# Reading mutations in a minibinder against a Collinsella protein

The binder covers a surface of β-strands and their adjoining loops, where aromatic and methionine side chains lie among charged and polar ones. This surface belongs to a Collinsella protein annotated as "Tat pathway signal sequence", of which the sequence below may be one domain. All structures and binding effects described here come from computation, and none has been measured.

Target sequence: MINRRQLFVLASGAVMFAGARRANAAQLTNAQKRLTLVTDMIVRNEAGVIVSSARSKDVLGAGNRKMAVGSINRNNDGAASLTRAATKNLVTVHRESDDSLPVLAKIEIVVEYSEDGQSIAIRSGKYSIIQTDPLVMYANAWYALMQKDKYVMNYFTESEASYETGWGPTPYDAEKDKWTCGSGMGATITDFINDSTYSFAIDCYIE

Starting binder, 70 residues: HPRYNIEIPGADKLIEVAKKLDGGVSPFLRFLSIIPDLAPQSKSPEEFKEKVRKAFGGVDVPMEVKPVEE

In silico complex, binder last:
Amino acid sequence: MINRRQLFVLASGAVMFAGARRANAAQLTNAQKRLTLVTDMIVRNEAGVIVSSARSKDVLGAGNRKMAVGSINRNNDGAASLTRAATKNLVTVHRESDDSLPVLAKIEIVVEYSEDGQSIAIRSGKYSIIQTDPLVMYANAWYALMQKDKYVMNYFTESEASYETGWGPTPYDAEKDKWTCGSGMGATITDFINDSTYSFAIDCYIE
Amino acid sequence: HPRYNIEIPGADKLIEVAKKLDGGVSPFLRFLSIIPDLAPQSKSPEEFKEKVRKAFGGVDVPMEVKPVEE
């Protein structure tokens, strides 16, 4: 059992570890292979002023394992297996609105990234909005996706929408390219109970 | 109200402007939250493009705007 101080230091991520394990073999460090997903939930009033926001961060592909990647056994092709740094991961990210919104909004994106964190592709998105109160309406539902030089935004009128980008992997440098890859969705809410109109967004992007 | 889908194949120029204008605030706000707000405020594709340009400091880039057909 590791004492709390050692666990705390390990959890801070600056610790190389000790490898506690076995280390000897696992001189792997995961710091360079980790990309952070940021999720912002934003509410803006009719004047466009942000009146509420919340942010969470997650490490892509974190499986709570001490090894490099939770899905390391992907073997896409034999030729590429000679270049471990080119191994790619696919992760599906799912986020949804919390109970502060009177709609149930869901965003799901498929992100491809290399194990070394040096390439990324935003492959696809799925988006849905479900009205949860008959006196609260929404309009102008949209989704958007961005990958560096590529941006697309579409409105949708059905309760669900999806988009396949067809975008290939692009080089990614966490210092230069942060906040350039991701997806978002939102809509305008008209709340007839409180006589208010506002907009929300759920934005999921790589840091 | 007209709605407009948009695609920006040279968005990297706008990202560089957004980074400078925001002073370290995420440029995603301009792309993911502001652009979708501008389309319902626009009476034509040309007005929508102009509002997007203005939101990014007047930088002129190709924009492919398509009205949503009902």

Every mutation is in the binder. Each mutant is built on and compared with the parent sequence, meaning the best design up to that point.

## 1. p.Leu29Thr

Is p.Leu29Thr likely to make the binder stickier toward the target? No, likely far less sticky.

In the binder's second helix, Leu29 rests against target Ile50. Threonine instead meets target Ile42 and hydrogen-bonds to Asp40 and Asp203. Farther away, binder Asn5, Ala11 and Ile15 lose contacts, which may outweigh the new bonds in this parent sequence.

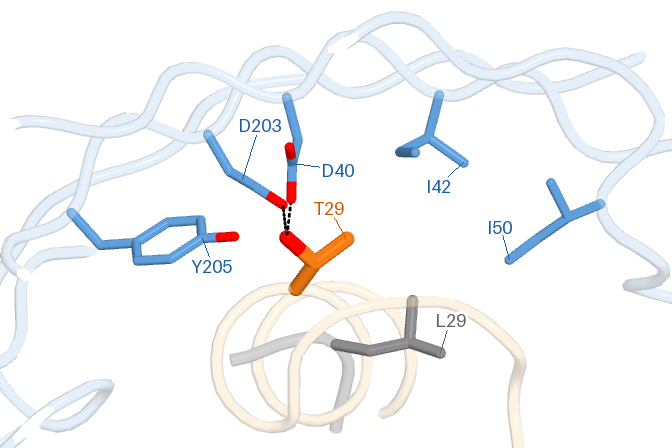
The p.Leu29Thr site, with the old side chain in gray, the new one in orange, and target Asp40, Ile42, Ile50, Asp203 and Tyr205 in blue. Throughout, dashed lines are the polar contacts of just the one model drawn; the discussion ignores those that don't recur across predictions.

## 2. p.Asp37Ile

Is p.Asp37Ile tolerated without loss of predicted affinity? No, a great deal is lost in the model.

Binder Asp37, in the second helix, forms a salt bridge with target Arg44. Isoleucine has no charge and only grazes the arginine, which also loses its hydrogen bond to the backbone of binder Ser33. Removing this polar pairing probably explains the drop.

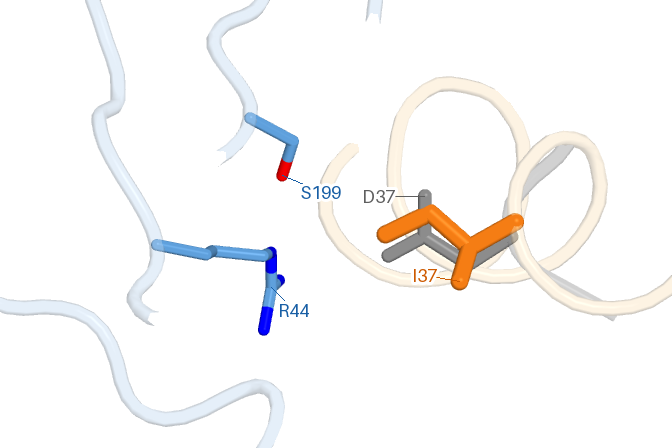
The p.Asp37Ile site with target Arg44 and Ser199.

## 3. p.Ala39Trp

Suppose p.Ala39Trp is introduced: what happens to binding? Predicted binding decreases.

Both side chains reach target Tyr155 from the second helix. With tryptophan, however, binder Arg3 and Asn5 lose their contacts with that tyrosine, suggesting that the large ring disturbs its neighbors.

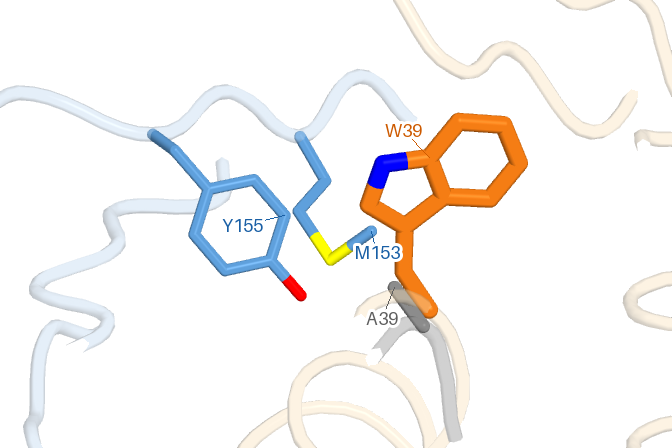
The p.Ala39Trp site with target Met153 and Tyr155.

## 4. p.Asn5Glu

Does binding rise after p.Asn5Glu? No, it is predicted to fall.

Asn5, in the binder's first strand, hydrogen-bonds to target Asn154 and the backbone of Tyr155. Glutamate turns to target Val152 and Tyr163, while backbone bonds from binder Ile8 to target Tyr151 and from binder Ala11 to target Asp149 disappear. The pairing between the two backbones seems to loosen.

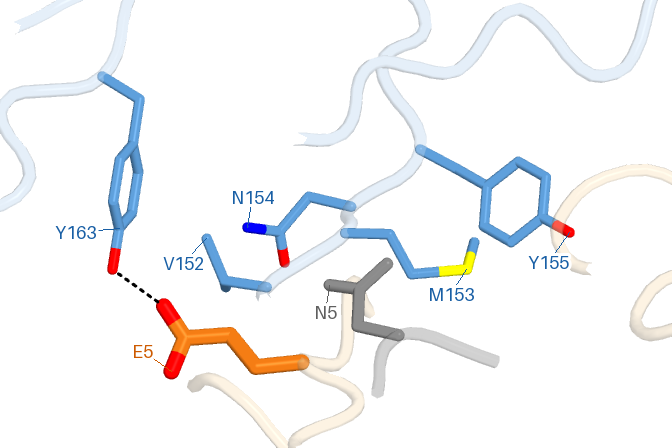
The p.Asn5Glu site with target Val152, Asn154, Tyr155 and Tyr163.

## 5. p.Tyr4Val

Does p.Tyr4Val leave binding unchanged? No, computed binding goes down sharply.

Neither side chain at this first-strand position makes much contact with the target. Yet the binder shifts, and its Arg3 and Asn5 lose contacts around target Asn154 and Tyr155. Binder Tyr4 may help indirectly by holding its own strand in place.

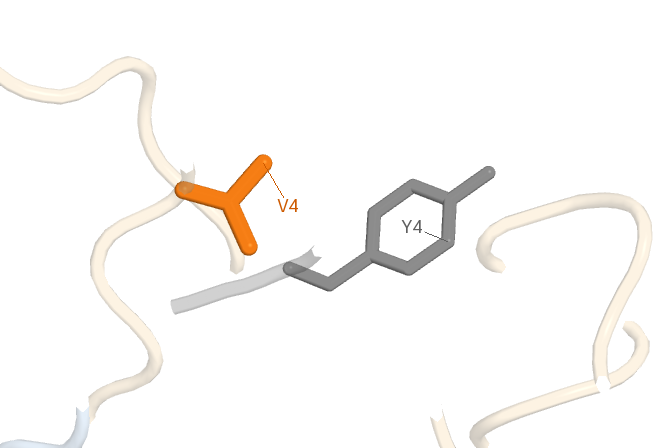
The p.Tyr4Val site, with the old binder laid onto the new pose and no target residue near enough to draw.

## 6. p.Asn5His and p.Pro36Trp

Are p.Asn5His and p.Pro36Trp together likely to make the binder stickier? No, likely much less sticky.

In the parent sequence, binder Asn5 bonds to target Asn154 and Tyr155, while Pro36, in the second helix, nestles against target Trp142 and Met153. The mutant cannot be placed reliably on the target, and this pair alone does not show which mutation is responsible.

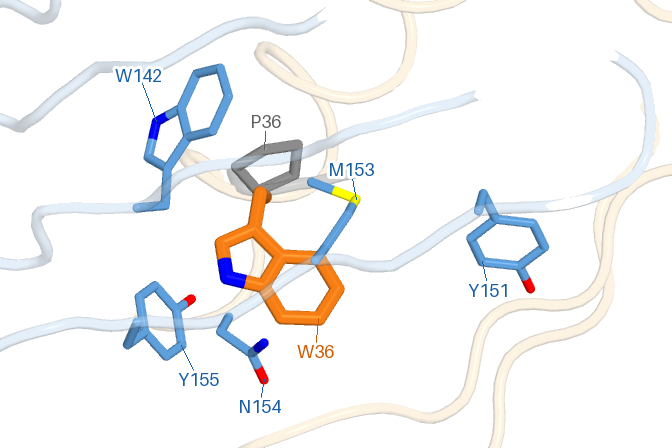
The p.Pro36Trp site in the double mutant, with target Trp142, Tyr151, Met153, Asn154 and Tyr155.

## 7. p.Ile6Trp and p.Gly24Tyr

Are p.Ile6Trp and p.Gly24Tyr tolerated without loss of affinity? No, modelled affinity drops steeply.

In the first strand, tryptophan keeps isoleucine's backbone bond and packing with target Met153. Binder loop position 24 has no lasting target contact before or after. Binder Ala11 loses its hold on target Asp149, and binder Ile35 leaves target Tyr151. Extra bulk at either mutated site could be the cause.

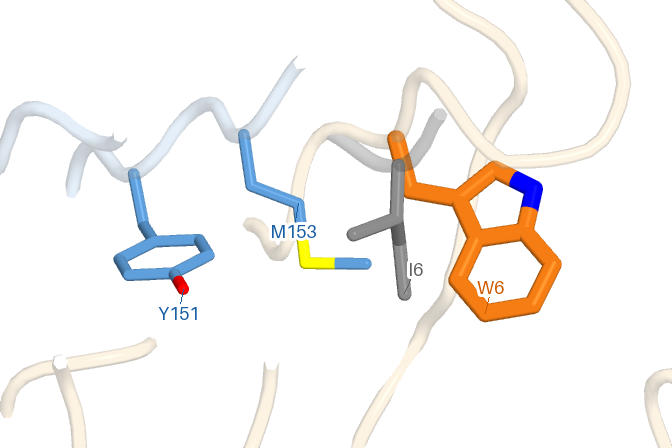
The p.Ile6Trp site with target Tyr151 and Met153.

## 8. p.Pro36Trp

What happens to binding if p.Pro36Trp is introduced alone? It is predicted to decrease greatly.

Again no reliable bound arrangement emerges, so this mutation is damaging even without p.Asn5His. The space that proline fills beside target Trp142 and Met153 is probably too small for tryptophan.

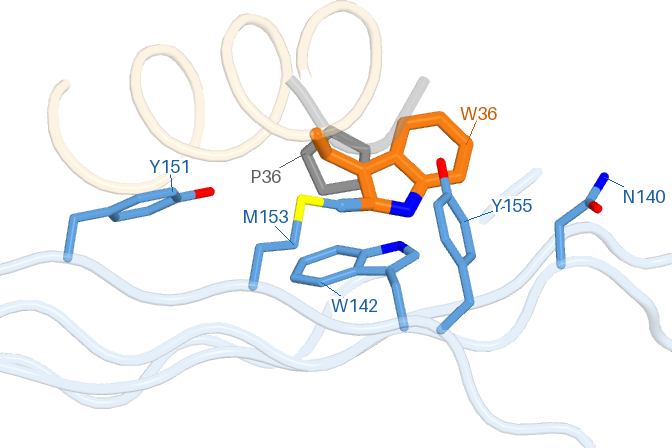
The p.Pro36Trp site with target Asn140, Trp142, Tyr151, Met153 and Tyr155.

## 9. p.Val52Ile

Does binding rise after p.Val52Ile? No, it stays about flat in the prediction.

Position 52 lies in the binder's third helix, where neither residue keeps contact with the target. One extra carbon away from the interface appears to matter little, and the parent sequence retains valine.

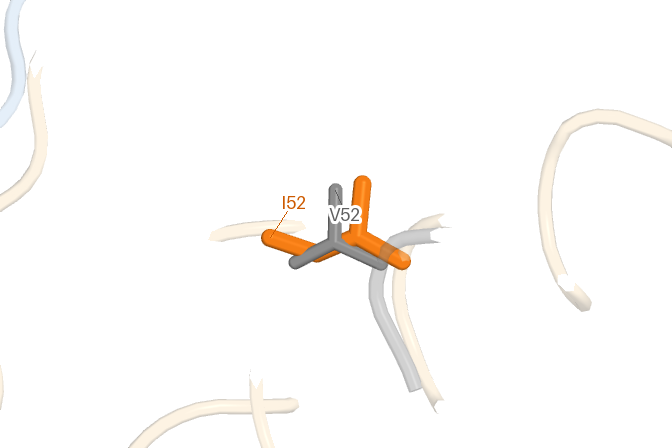
The p.Val52Ile site, with no target residue near enough to draw.

## 10. p.Ile15Val

Does p.Ile15Val leave binding unchanged? Yes, predicted binding is about the same.

From the first helix, binder Ile15 leans on target Met146, Lys148 and Thr180. The shorter valine only brushes them, so close packing here seems dispensable. The mutation is not carried forward.

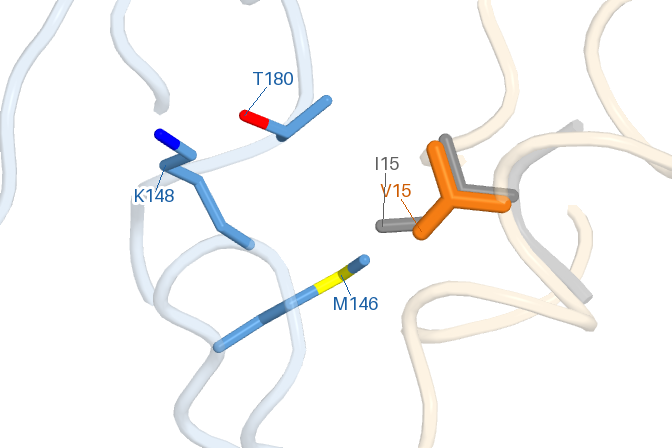
The p.Ile15Val site with target Met146, Lys148 and Thr180.

## 11. p.Gly24Met

Is p.Gly24Met likely to make the binder stickier? No, likely far less sticky.

Methionine reaches target Trp179, which glycine does not, but binder Asn5 and Lys19 lose hydrogen bonds to the target backbone. Glycine permits backbone angles that other residues resist, and this binder loop may need them. That would also fit the mutant containing p.Gly24Tyr.

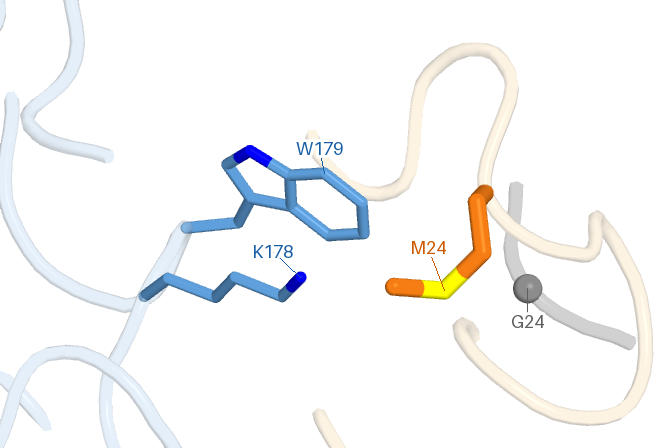
The p.Gly24Met site with target Lys178 and Trp179.

## 12. p.Ile6Asp

Is p.Ile6Asp tolerated without loss of affinity? No, the computed loss is large.

Binder Ile6 both pairs its backbone with target Met153 and lies against that residue. With aspartate, the model finds no dependable placement for the binder. Burying a charge beside methionine is probably costly, and aspartate also tends to suit strands poorly.

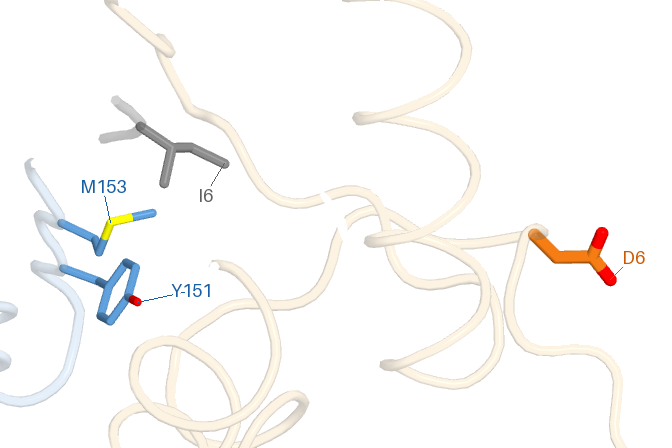
The p.Ile6Asp mutant laid onto the parent sequence's pose, with target Tyr151 and Met153.

## 13. p.Pro9Asp

Suppose p.Pro9Asp is introduced: what happens to binding? Predicted binding increases, and this mutant becomes the parent sequence.

Binder Pro9, in the first strand, scarcely meets target Asp149. Aspartate puts a like charge near it, which is normally unfavorable, but neighboring binder Gly10 gains a backbone bond to that same target residue. Removing proline's rigid ring may let the backbone pairing extend. The gain comes despite lost contacts elsewhere, including that of binder Leu29 with target Ile50.

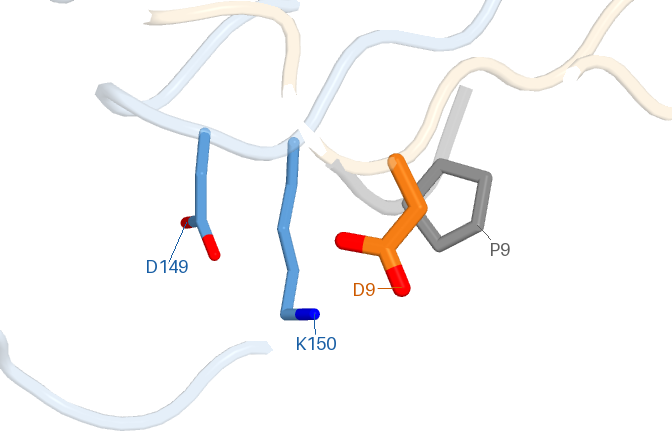
The p.Pro9Asp site with target Asp149 and Lys150.

## 14. p.Pro27Trp

Does binding rise after p.Pro27Trp? No, it is expected to stay roughly level.

Binder Pro27, in the second helix, already sits against target Trp179. Tryptophan keeps that contact and adds target Thr180, while binder Val25 also reaches target Trp179. The added contacts bring no evident benefit, and proline stays.

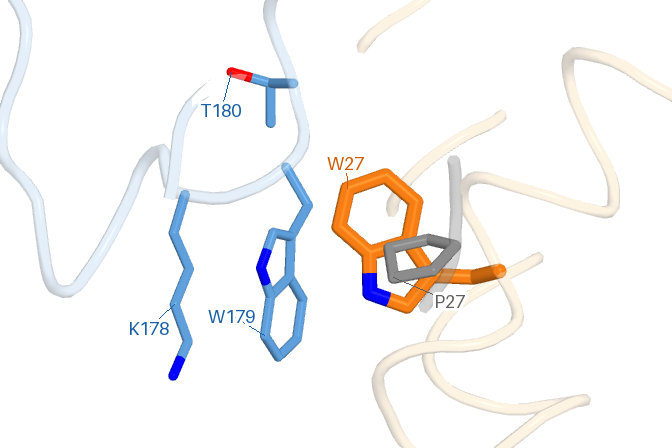
The p.Pro27Trp site with target Lys178, Trp179 and Thr180.

## 15. p.Ala11Asp

Does p.Ala11Asp leave binding unchanged? No, modelled binding goes far down.

Binder Ala11, in the first helix, tucks against target Asp149 and shares a backbone bond with it. Aspartate hardly reaches that residue, and binder Asp12 loses its packing there too. Repulsion at such close range is a likely cause, especially with binder Asp9 already nearby.

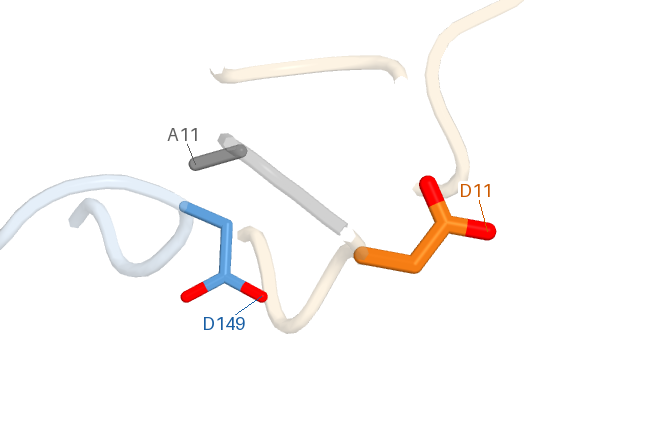
The p.Ala11Asp site with target Asp149, the old binder laid onto the new pose.

## 16. p.Leu32Ile

Is p.Leu32Ile likely to make the binder stickier? No, likely about unchanged.

Both isomers contact target Ala144 and Tyr151 from the second helix. Isoleucine trades target Ser183 and Asp203 for Trp142, apparently an even exchange, so the parent sequence keeps leucine.

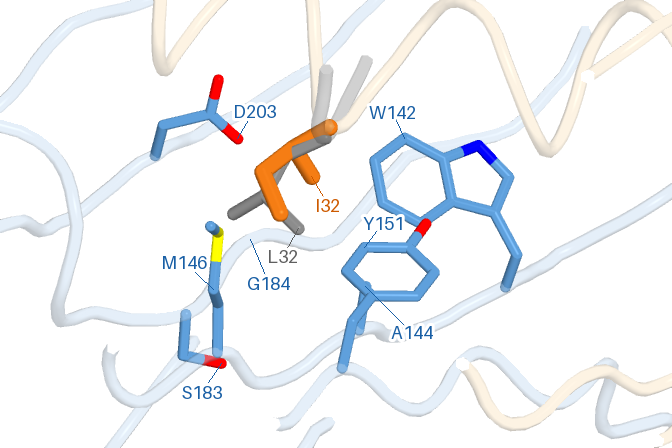
The p.Leu32Ile site with target Trp142, Ala144, Tyr151, Ser183 and Asp203.

## 17. p.Leu29Thr

Is p.Leu29Thr tolerated without loss of affinity in the current parent sequence? Yes, and predicted affinity even improves, so the mutation is carried forward.

Binder Leu29 now lies against target Asp40 and Ile42. Threonine keeps those contacts and adds hydrogen bonds to target Asp40 and Asp203, whose carboxylates suit a hydroxyl better than a hydrocarbon.

The same bonds form in mutant 1, which fares far worse than its parent sequence and differs from this mutant only in lacking p.Pro9Asp. There, threonine costs the binder leucine's contact with target Ile50, whereas here that contact is already gone. This may help explain why the outcome depends on the background.

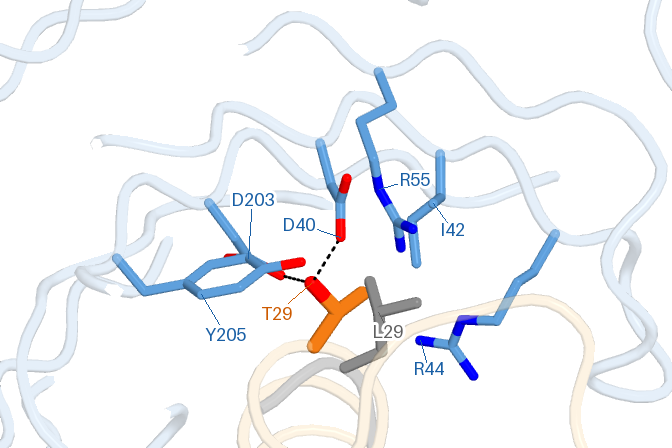
The p.Leu29Thr site with target Asp40, Ile42, Arg44, Arg55, Asp203 and Tyr205.

## 18. p.Pro36Val and p.Ala39Val

What happens to binding if p.Pro36Val and p.Ala39Val are introduced together? It is predicted to increase, and both are kept.

Binder Val36 retains contact with target Trp142 and restores packing on Met153, which is lost in mutant 17, though it gives up proline's backbone bond to target Tyr155. Binder Val39 rests on that tyrosine as alanine does. Valine may fill these spaces without the crowding suspected for tryptophan, and removing proline may steady the helix. Neither mutation is tested alone, so the credit cannot be divided.

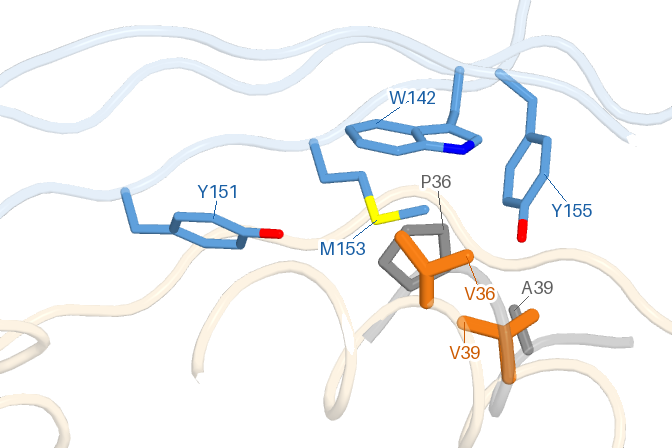
The p.Pro36Val and p.Ala39Val sites with target Trp142, Tyr151, Met153 and Tyr155.

## The resulting design

The best design of the series is mutant 18, which carries p.Pro9Asp, p.Leu29Thr, p.Pro36Val and p.Ala39Val. It is predicted to bind far better than the starting binder, and its interface is modelled with confidence.

Final binder: HPRYNIEIDGADKLIEVAKKLDGGVSPFTRFLSIIVDLVPQSKSPEEFKEKVRKAFGGVDVPMEVKPVEE

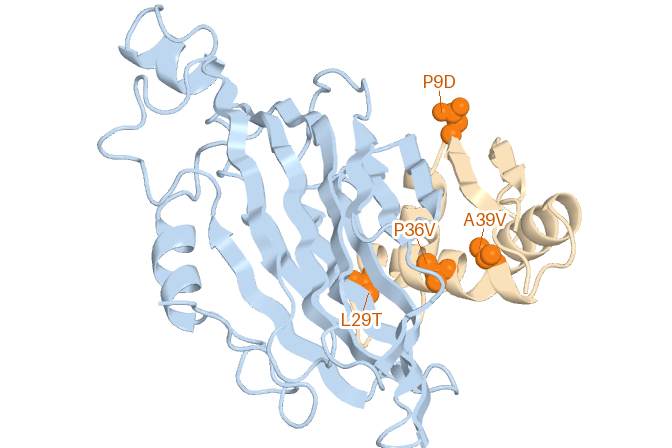
The whole final complex, with the target in pale blue, the binder in pale orange, and side chains that differ from the start as orange spheres.

## What this target wants from a binder

The predictions favor a binder whose backbone pairs with the target from Lys148 to Met153. On the binder, this goes with a hydrogen-bonding Asn5, hydrophobic Ile6 and Ile8, aspartate in place of proline at position 9, and a small, uncharged Ala11. Binder Tyr4 and Gly24 seem worth keeping despite their scant target contact.

The binder's second helix supplies much of the packing. Its aromatic Phe28 and Phe31 cover target Met146, and leucine or isoleucine serves at position 32. Compact hydrophobic residues at 36 and 39, favored here as a pair of valines, meet target Trp142, Met153 and Tyr155. The predictions also favor an acidic residue at binder position 37 facing target Arg44 and, with Asp9 present, a threonine at 29 facing target Asp40 and Asp203.

In the binder, they argue against tryptophan at 36 or 39, negative charge at 5, 6 or 11, and loss of the salt bridge at 37. An added contact is no guarantee of better predicted binding, particularly when it comes at the expense of bonds to the target backbone.